# Shaping a minibinder against a killer cell lectin-like receptor

The target is killer cell lectin-like receptor subfamily B member 1B allele A, from Palaeognathae: MGNGCGTAVPVDSEAAVRRRLRAALCPPPQGQDPAEGDGCRLCPPGWPRRGRKCYWVADGFRSWNGSREDCAGRGTELLTPGDCAELKFIEEIAKNPSKYFWIGLSFASAGTGWTRLSRSCPERSGLPPGSPRAGKGCGALKGGRILAESCGSALPWICQKAAVDL

The starting design is a 76-residue minibinder: MSDEELRKEFTAETIILLKIAAKWNEEDGVKWFKYYLKKLEKFFNGLGISEEMREWIERLVERIIKIVDEVKEENR

A model of the two together, with the target as the first chain:
Amino acid sequence: MGNGCGTAVPVDSEAAVRRRLRAALCPPPQGQDPAEGDGCRLCPPGWPRRGRKCYWVADGFRSWNGSREDCAGRGTELLTPGDCAELKFIEEIAKNPSKYFWIGLSFASAGTGWTRLSRSCPERSGLPPGSPRAGKGCGALKGGRILAESCGSALPWICQKAAVDL
Amino acid sequence: MSDEELRKEFTAETIILLKIAAKWNEEDGVKWFKYYLKKLEKFFNGLGISEEMREWIERLVERIIKIVDEVKEENR
């Protein structure tokens, strides 16, 4: 009976049903599976995914706080980039290098996070954190680079949320 | 797999999708659920099932989506 898929499962345990659902919704096969053990990670339709994150790129214009509230209303949060590779991915999905996008960094609330990114990813980080002296206290992206902007500026924004792990 | 077994399997998998979607906010959960329910329907239709079973699944999916949309509207 070589454990052919499904033949040895006599009962509808939730785990067995979940496995069959995973097989139905996530592309299989050929052993290139998931050295990272990522299994089946699903985002809403049209949302790009990278690893355990789903992204939504807004095309409207809002202040930083308005953007944060919009993300919250969608069950998401403003993007908090974790490393250079994520910034490169965002540059690719945003497509237009001339556009600015709000992200979830502000000098008042995320100085440590901005500092870490500016050290680990200097080629994509603009101004050092903690500088309201420039009158620009909120973080934005342009062309995959983080920079500071006035929090009242009306910009598009990017939300993030965790992917469903099936 | 008999038609009876297929109906039970589709229903069980749909229930798991619904349970997962219910953990999110209503708007995103509804979008996620509807999208993946349609993908599940497509998968089952690709299994070479009878025409009667295909119609049963299609009608069930349409009804579930309608109910989910109605519940969403009532909660506004």
């Amino acid at each position: 009976m070589g454990n052919g898929c499904g033949t040895a499962v006599p009962v509808d345990s939730e785990a067995a049903v979940r496995r069959r659902l995973r097989a139905a919704l996530c592309p299989p096969p050929q052993g290139q599976d998931p050295a990272e053990g990522d299994g089946c990670r699903l985002c809403p339709p049209g949302w790009p995914r990278r690893g355990r994150k789903c992204y939504w790129v807004a095309d409207g214009f809002r202040s930083w706080n308005g953007s944060r509230e919009d993300c919250a209303g969608r069950g998401t949060e403003l993007l908090t980039p974790g490393d250079c590779a994520e910034l490169k991915f965002i540059e690719e999905i945003a497509k237009n290098p001339s556009k600015y996008f709000w992200i979830g960094l502000s000098f008042a609330s995320a100085g440590t996070g901005w500092t870490r990114l500016s050290r680990s990813c200097p080629e994509r980080s603009g101004l050092p954190p903690g500088s309201p002296r420039a009158g620009k206290g909120c973080g934005a992206l342009k062309g995959g680079r983080i920079l500071a902007e006035s929090c009242g500026s009306a910009l598009p924004w990017i939300c993030q949320k965790a992917a469903v792990d099936l | 797999m008999s038609d009876e077994e297929l109906r039970k399997e589709f229903t069980a998998e749909t229930i798991i999708l619904l349970k997962i979607a219910a953990k999110w906010n209503e708007e995103d959960g509804v979008k996620w659920f509807k999208y993946y329910l349609k993908k599940l329907e497509k998968f089952f239709n690709g299994l070479g099932i009878s025409e009667e079973m295909r119609e049963w699944i299609e009608r069930l999916v349409e009804r579930i989506i309608k109910i989910v949309d109605e519940v969403k509207e009532e909660n506004r």

The target offers a helical face, with nonpolar V17, L21, A24 and L25 beside charged R18 and R20, and a mostly loop-built patch around L42, P44, P45, K161 and V164. The binder meets them with two helices and their connecting loop.

Each step makes one or more replacements in the template, the best design so far. All structures and binding outcomes here are computed, and none has been measured.

## Where the two helices meet the target

We begin with F43H, in the binder's second helix, which appears inconsequential for predicted binding. Either ring rests against the target's A24, suggesting that this small contact tolerates a more polar partner. The template stays unchanged.

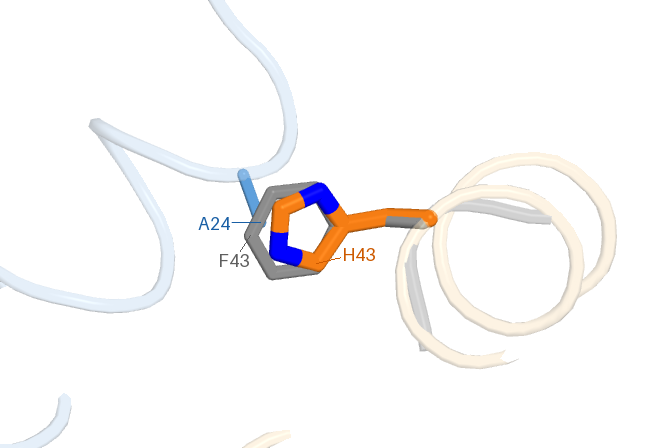
F43H beside target A24, with the old side chain gray, the new one orange and target residues blue. Only one of the repeated predictions is pictured each time, with dashes for its possible hydrogen bonds; the text goes by what most predictions agree on, which may be fewer bonds.

Next come E13Q and I20L in the first helix, with W32F in the second. Our calculations indicate that together they favor complex formation. Binder Q13 keeps target L21 but leaves V17 and R20, while L20 reaches beyond target V164 to D165 and L166. The smaller F32 retains target L42 and V164, giving up C43 and P44.

The whole binder also shifts: its M1 meets target V11 and E14, and its E9 trades a salt bridge with target R20 for one with R18. No single replacement can take the credit, and all three enter the template.

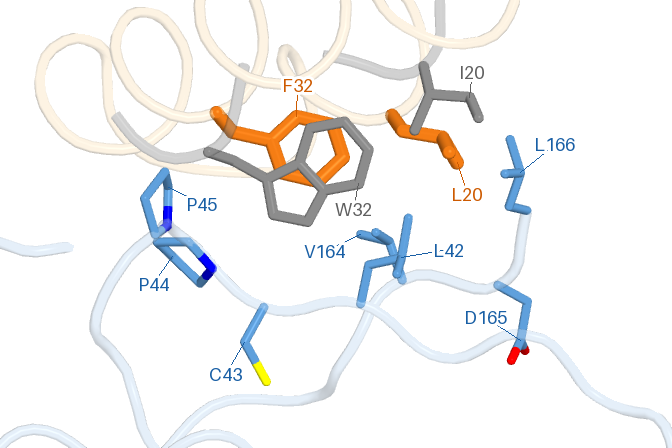
W32F and I20L among target L42, C43, P44, P45, V164, D165 and L166.

Combining F32H and K39E in the second helix yields a binder predicted to grip far less firmly than the template. The old side chains lie against target L42 and V164, and L25, respectively. The variant cannot be placed reliably, so a poor match between the new side chains and these greasy surfaces is only a guess. Neither is kept.

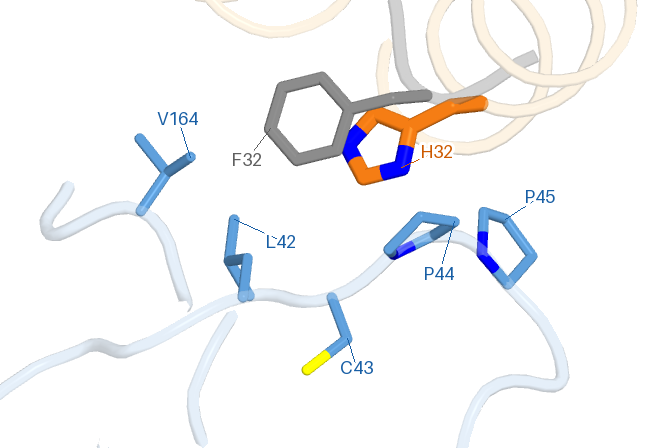
F32H with target L42, C43, P44, P45 and V164.

## Along the target's helical face

Here's the deal with E9D plus A12K, both in the first helix: the variant is predicted to bind far better. Binder E9 pairs with target R18 but sits near the like-charged E14, whereas the shorter D9 pairs with target R20. Binder A12 has no steady partner, while K12 lies against target V17.

The pose shifts again, releasing binder M1, bringing Q13 and I16 onto target V17, and returning Q13 to target R20. Less repulsion and fuller packing could both contribute. The pair joins the template.

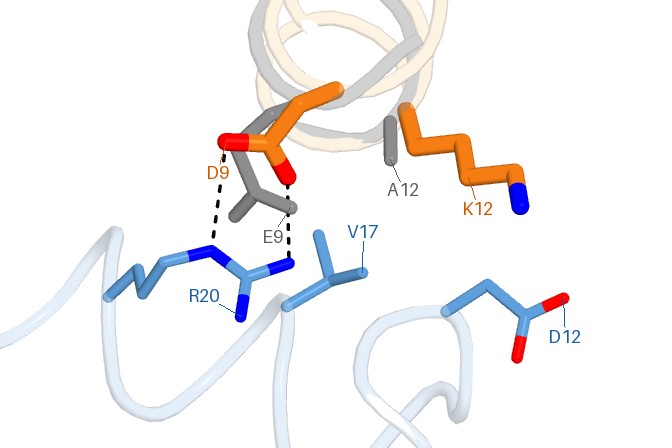
E9D and A12K with target D12, V17 and R20, the old binder overlaid on the new pose.

I16W with F43L, one in each helix, is computed to reduce affinity sharply. In the template, I16 nestles among target V17, R18 and L21, and F43 touches target A24. The variant has no dependable pose. Tryptophan may be too bulky here, though its effect cannot be separated from the leucine's. Both are dropped.

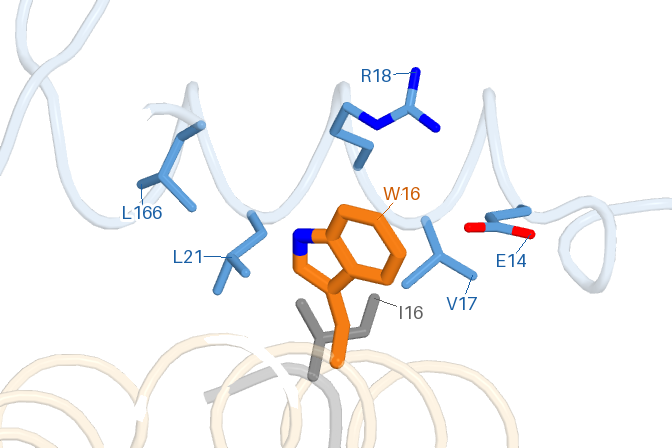
I16W with target E14, V17, R18, L21 and L166.

Q13E, which restores the starting residue, appears detrimental to predicted binding. Both side chains touch target V17, R20 and L21, and binder D9 even adds packing against R20, so the contacts don't explain the loss. Perhaps a charge is costlier than a neutral amide to shield from water beside valine and leucine. Q13 stays.

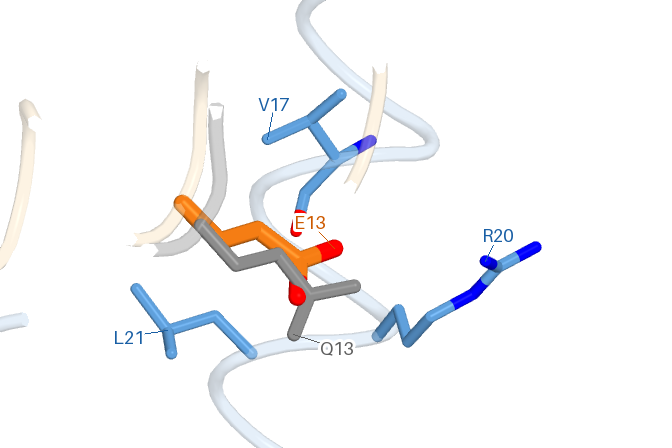
Q13E against target V17, R20 and L21.

## The loop patch and its neighbors

Our calculations indicate that Y36D, in the second helix, strongly disfavors complex formation. The binder's tyrosine spans target L25 and L42, linking the helical face to the loop patch. No trustworthy pose emerges with aspartate, which is probably too short and too charged to cover those leucines. Y36 stays.

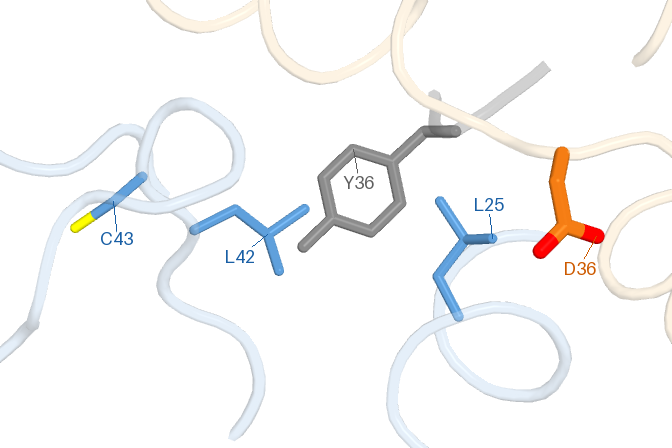
Y36D overlaid on the earlier design's pose, with target L25, L42 and C43.

W24D in the binder's loop, with K31I and F32M in its second helix, yields a design expected to hold the target less firmly. W24 packs against target C43, P44, K161 and V164 and hydrogen-bonds to the backbone of A162. D24 offers only a salt bridge to K161.

Binder positions 31 and 32 keep their partners, but K23 loses target V164 and D28 loses target W47. Removing the broad ring is a plausible cause, though this step doesn't isolate it. The template stands.

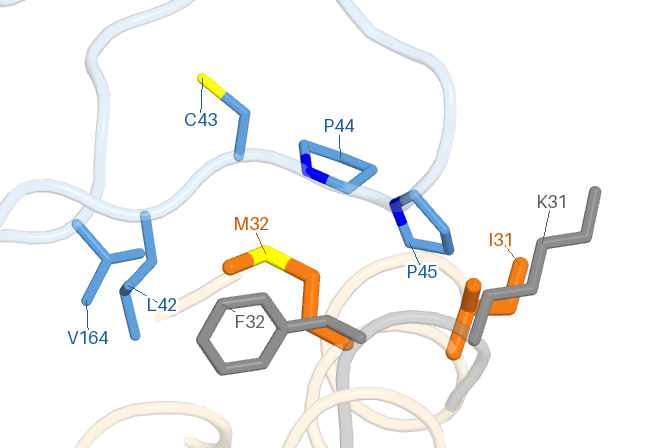
F32M and K31I with target L42, C43, P44, P45 and V164.

With Q13V in the first helix and N25L in the loop, the prediction is much worse binding. Valine keeps target V17 but no longer reaches R20 or L21. Leucine touches target R74 and G75, but cannot make asparagine's hydrogen bond to the R74 backbone. Either loss could matter, as could packing changes elsewhere, and neither replacement is kept.

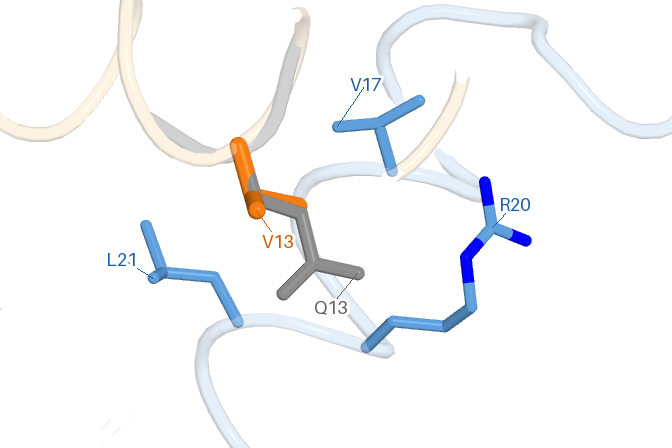
Q13V beside target V17, R20 and L21.

## Helix packing around target V17, A24 and V164

F43H now returns on the current template, and it is computed to enhance affinity. Histidine sits against target A24 just as phenylalanine does, so the contacts leave the gain unexplained. Since the same replacement makes little difference in the starting design, its value seems to depend on the surrounding sequence and pose. H43 enters the template.

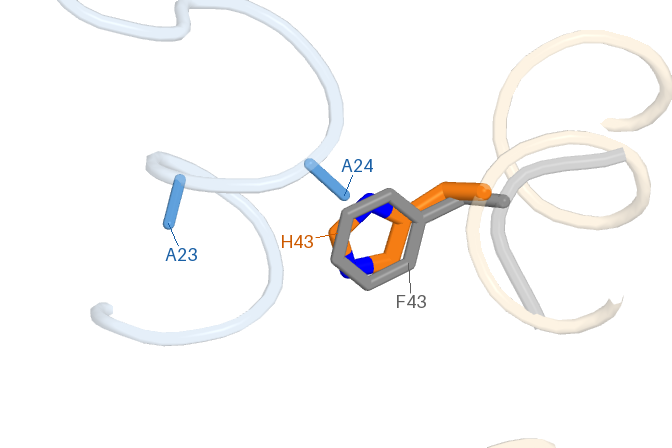
F43H next to target A23 and A24.

L20A, in the first helix, appears to leave predicted binding about the same. Alanine keeps target V164 and gives up L166, while binder L17 slips off target L21. Leucine's extra reach seems dispensable, but with no gain from trimming it, the template keeps L20.

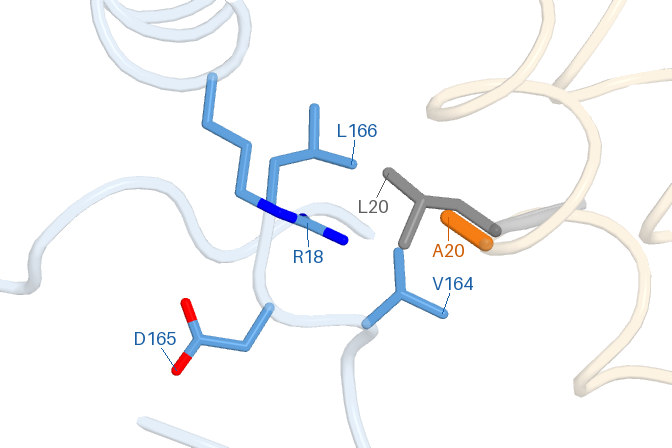
L20A with target R18, V164, D165 and L166.

For L17K and Y35Q, one in each helix, our calculations point to much less favorable complex formation. Binder L17 normally touches target L21, and Y35 rests on target P45. The variant's position is too uncertain to read contacts from. Both replacements bring more polar groups to nonpolar partners, which may explain the result. Both are discarded.

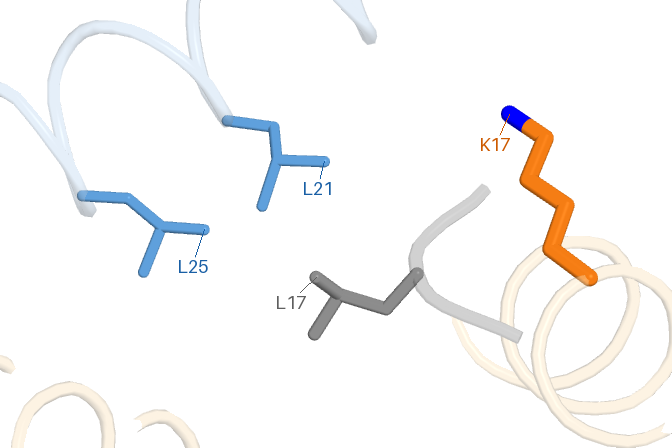
L17K overlaid on the earlier design's pose, with target L21 and L25.

K12P yields a binder with a far weaker modelled grip. The lysine packs against target V17 and, in this template, hydrogen-bonds to the backbone of target D12. Proline cannot donate that bond and tends to disrupt helices, either of which could explain why no convincing pose appears. K12 stays.

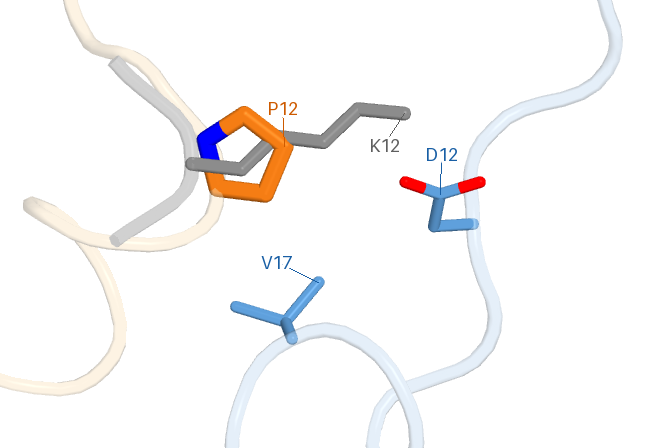
K12P near target D12 and V17.

## Across the nonpolar surface

Here's how F32Y fares: it is predicted to bind far worse. Binder F32 touches target L42, C43, P44 and V164, whereas tyrosine keeps only L42. Binder W24 moves off target W47 and C54 toward L42, and K23 loses its backbone hydrogen bond to target K161, although D28 gains a salt bridge there. The added hydroxyl probably fits this nonpolar patch badly and unsettles its neighbors. F32 stays.

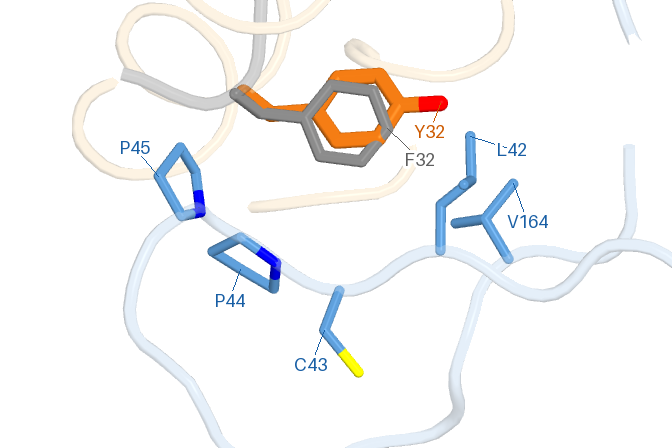
F32Y among target L42, C43, P44, P45 and V164.

Q13I is an affinity-reducing change in the predictions. Isoleucine touches target R20 and L21 but misses V17. Along the same binder helix, K12 loses its hydrogen bond to target D12, I16 leaves target R18, and L17 leaves target L21. A side chain that branches near the backbone may seat this helix less well than flexible glutamine, which is retained.

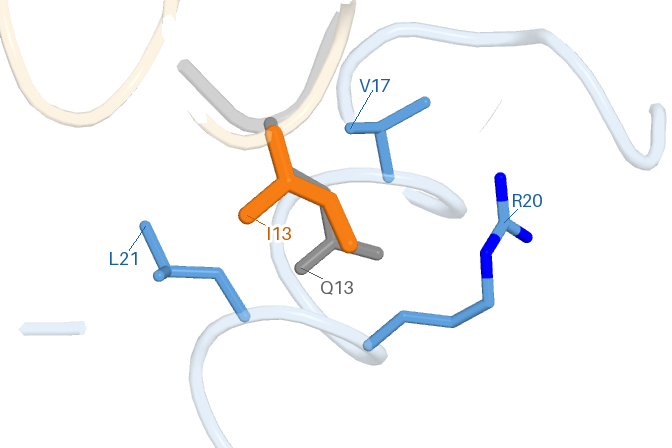
Q13I with target V17, R20 and L21.

K23Y, at the end of the first helix, appears neutral for predicted binding. Tyrosine preserves the backbone hydrogen bond to target K161 and the contact with V164. It adds packing against target K161 and A162, plus a hydrogen bond to the A162 backbone. Why these additions bring no benefit is unclear, and the template keeps K23.

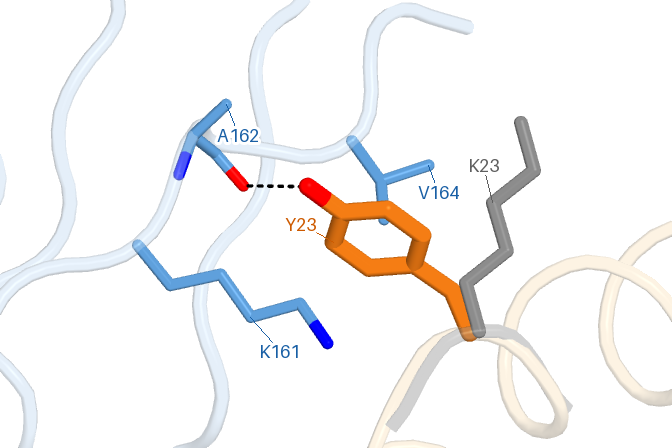
K23Y beside target K161, A162 and V164.

Our calculations indicate that I16L with Y36R disfavors complex formation. Binder L16 keeps target R18 and L21 but trades V17 for L166. Binder R36 still covers target L25 and L42, yet lacks tyrosine's hydrogen bond to the C43 backbone. Contacts around binder K23 and W24 also rearrange. Either replacement could be responsible, and neither is kept.

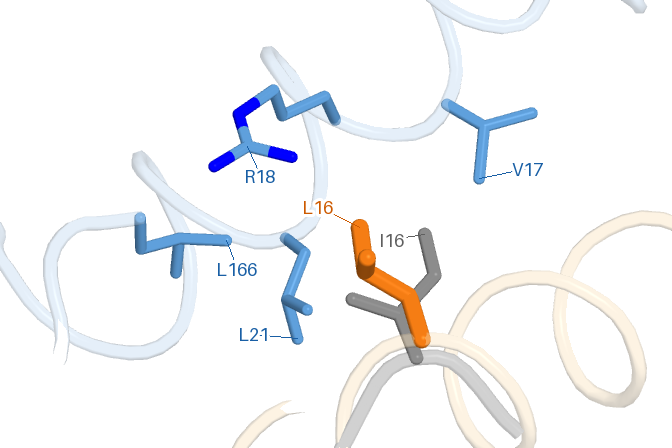
I16L with target V17, R18, L21 and L166.

N25A with F32M yields a binder expected to grip about as firmly as the template. Binder N25 only grazes target R74, and alanine rests against it. Methionine matches phenylalanine's contacts with target L42, C43, P44 and V164, suggesting that a flexible nonpolar chain can stand in for the ring. Binder L17 loses target L21 and W24 loses target V164, with no evident net cost. The template is unchanged.

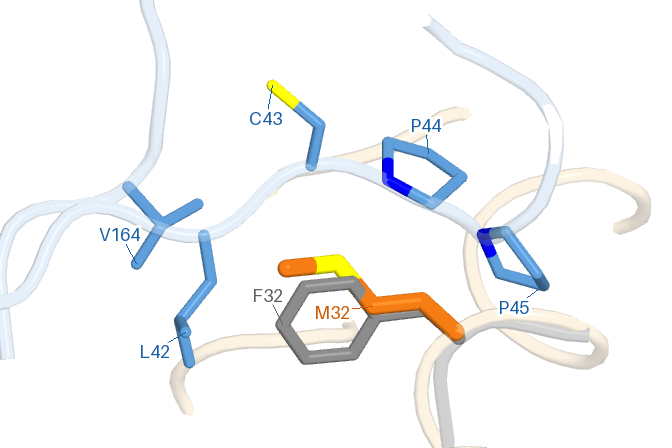
F32M against target L42, C43, P44, P45 and V164.

## The interface as a whole

The best design overall carries E9D, A12K, E13Q, I20L, W32F and F43H: MSDEELRKDFTKQTIILLKLAAKWNEEDGVKFFKYYLKKLEKHFNGLGISEEMREWIERLVERIIKIVDEVKEENR

Its interface is modelled with confidence, and it is predicted to bind far better than the starting design.

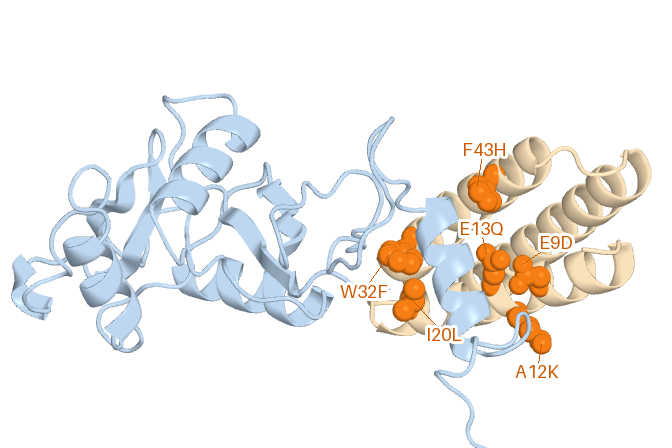
The final complex, with the target pale blue, the binder pale orange and side chains that differ from the start as orange spheres.

Against the target's helical face, the predictions favor binder D9 and K12, which arrive as a pair: a short acid for target R20, and a long side chain that reaches target V17 and the D12 backbone. Binder position 13 does best with neutral, flexible glutamine, ahead of glutamate or isoleucine. Medium-sized nonpolar residues at 16 and 17 look prudent, though both are changed only in combinations. Histidine at 43 helps once the other replacements are in place.

Over the loop patch, the predictions favor broad coverage by binder W24, F32 and Y36. Position 32 suits phenylalanine and apparently methionine, while tyrosine at 36 combines packing with a hydrogen bond to the target's backbone. Binder positions 20 and 23 allow more freedom.

The clearest things to avoid in the binder are proline at 12, a ring hydroxyl at 32 and aspartate at 36. Steps with several replacements also caution against a bulky ring at 16, a charge at 17 and the loss of tryptophan at 24.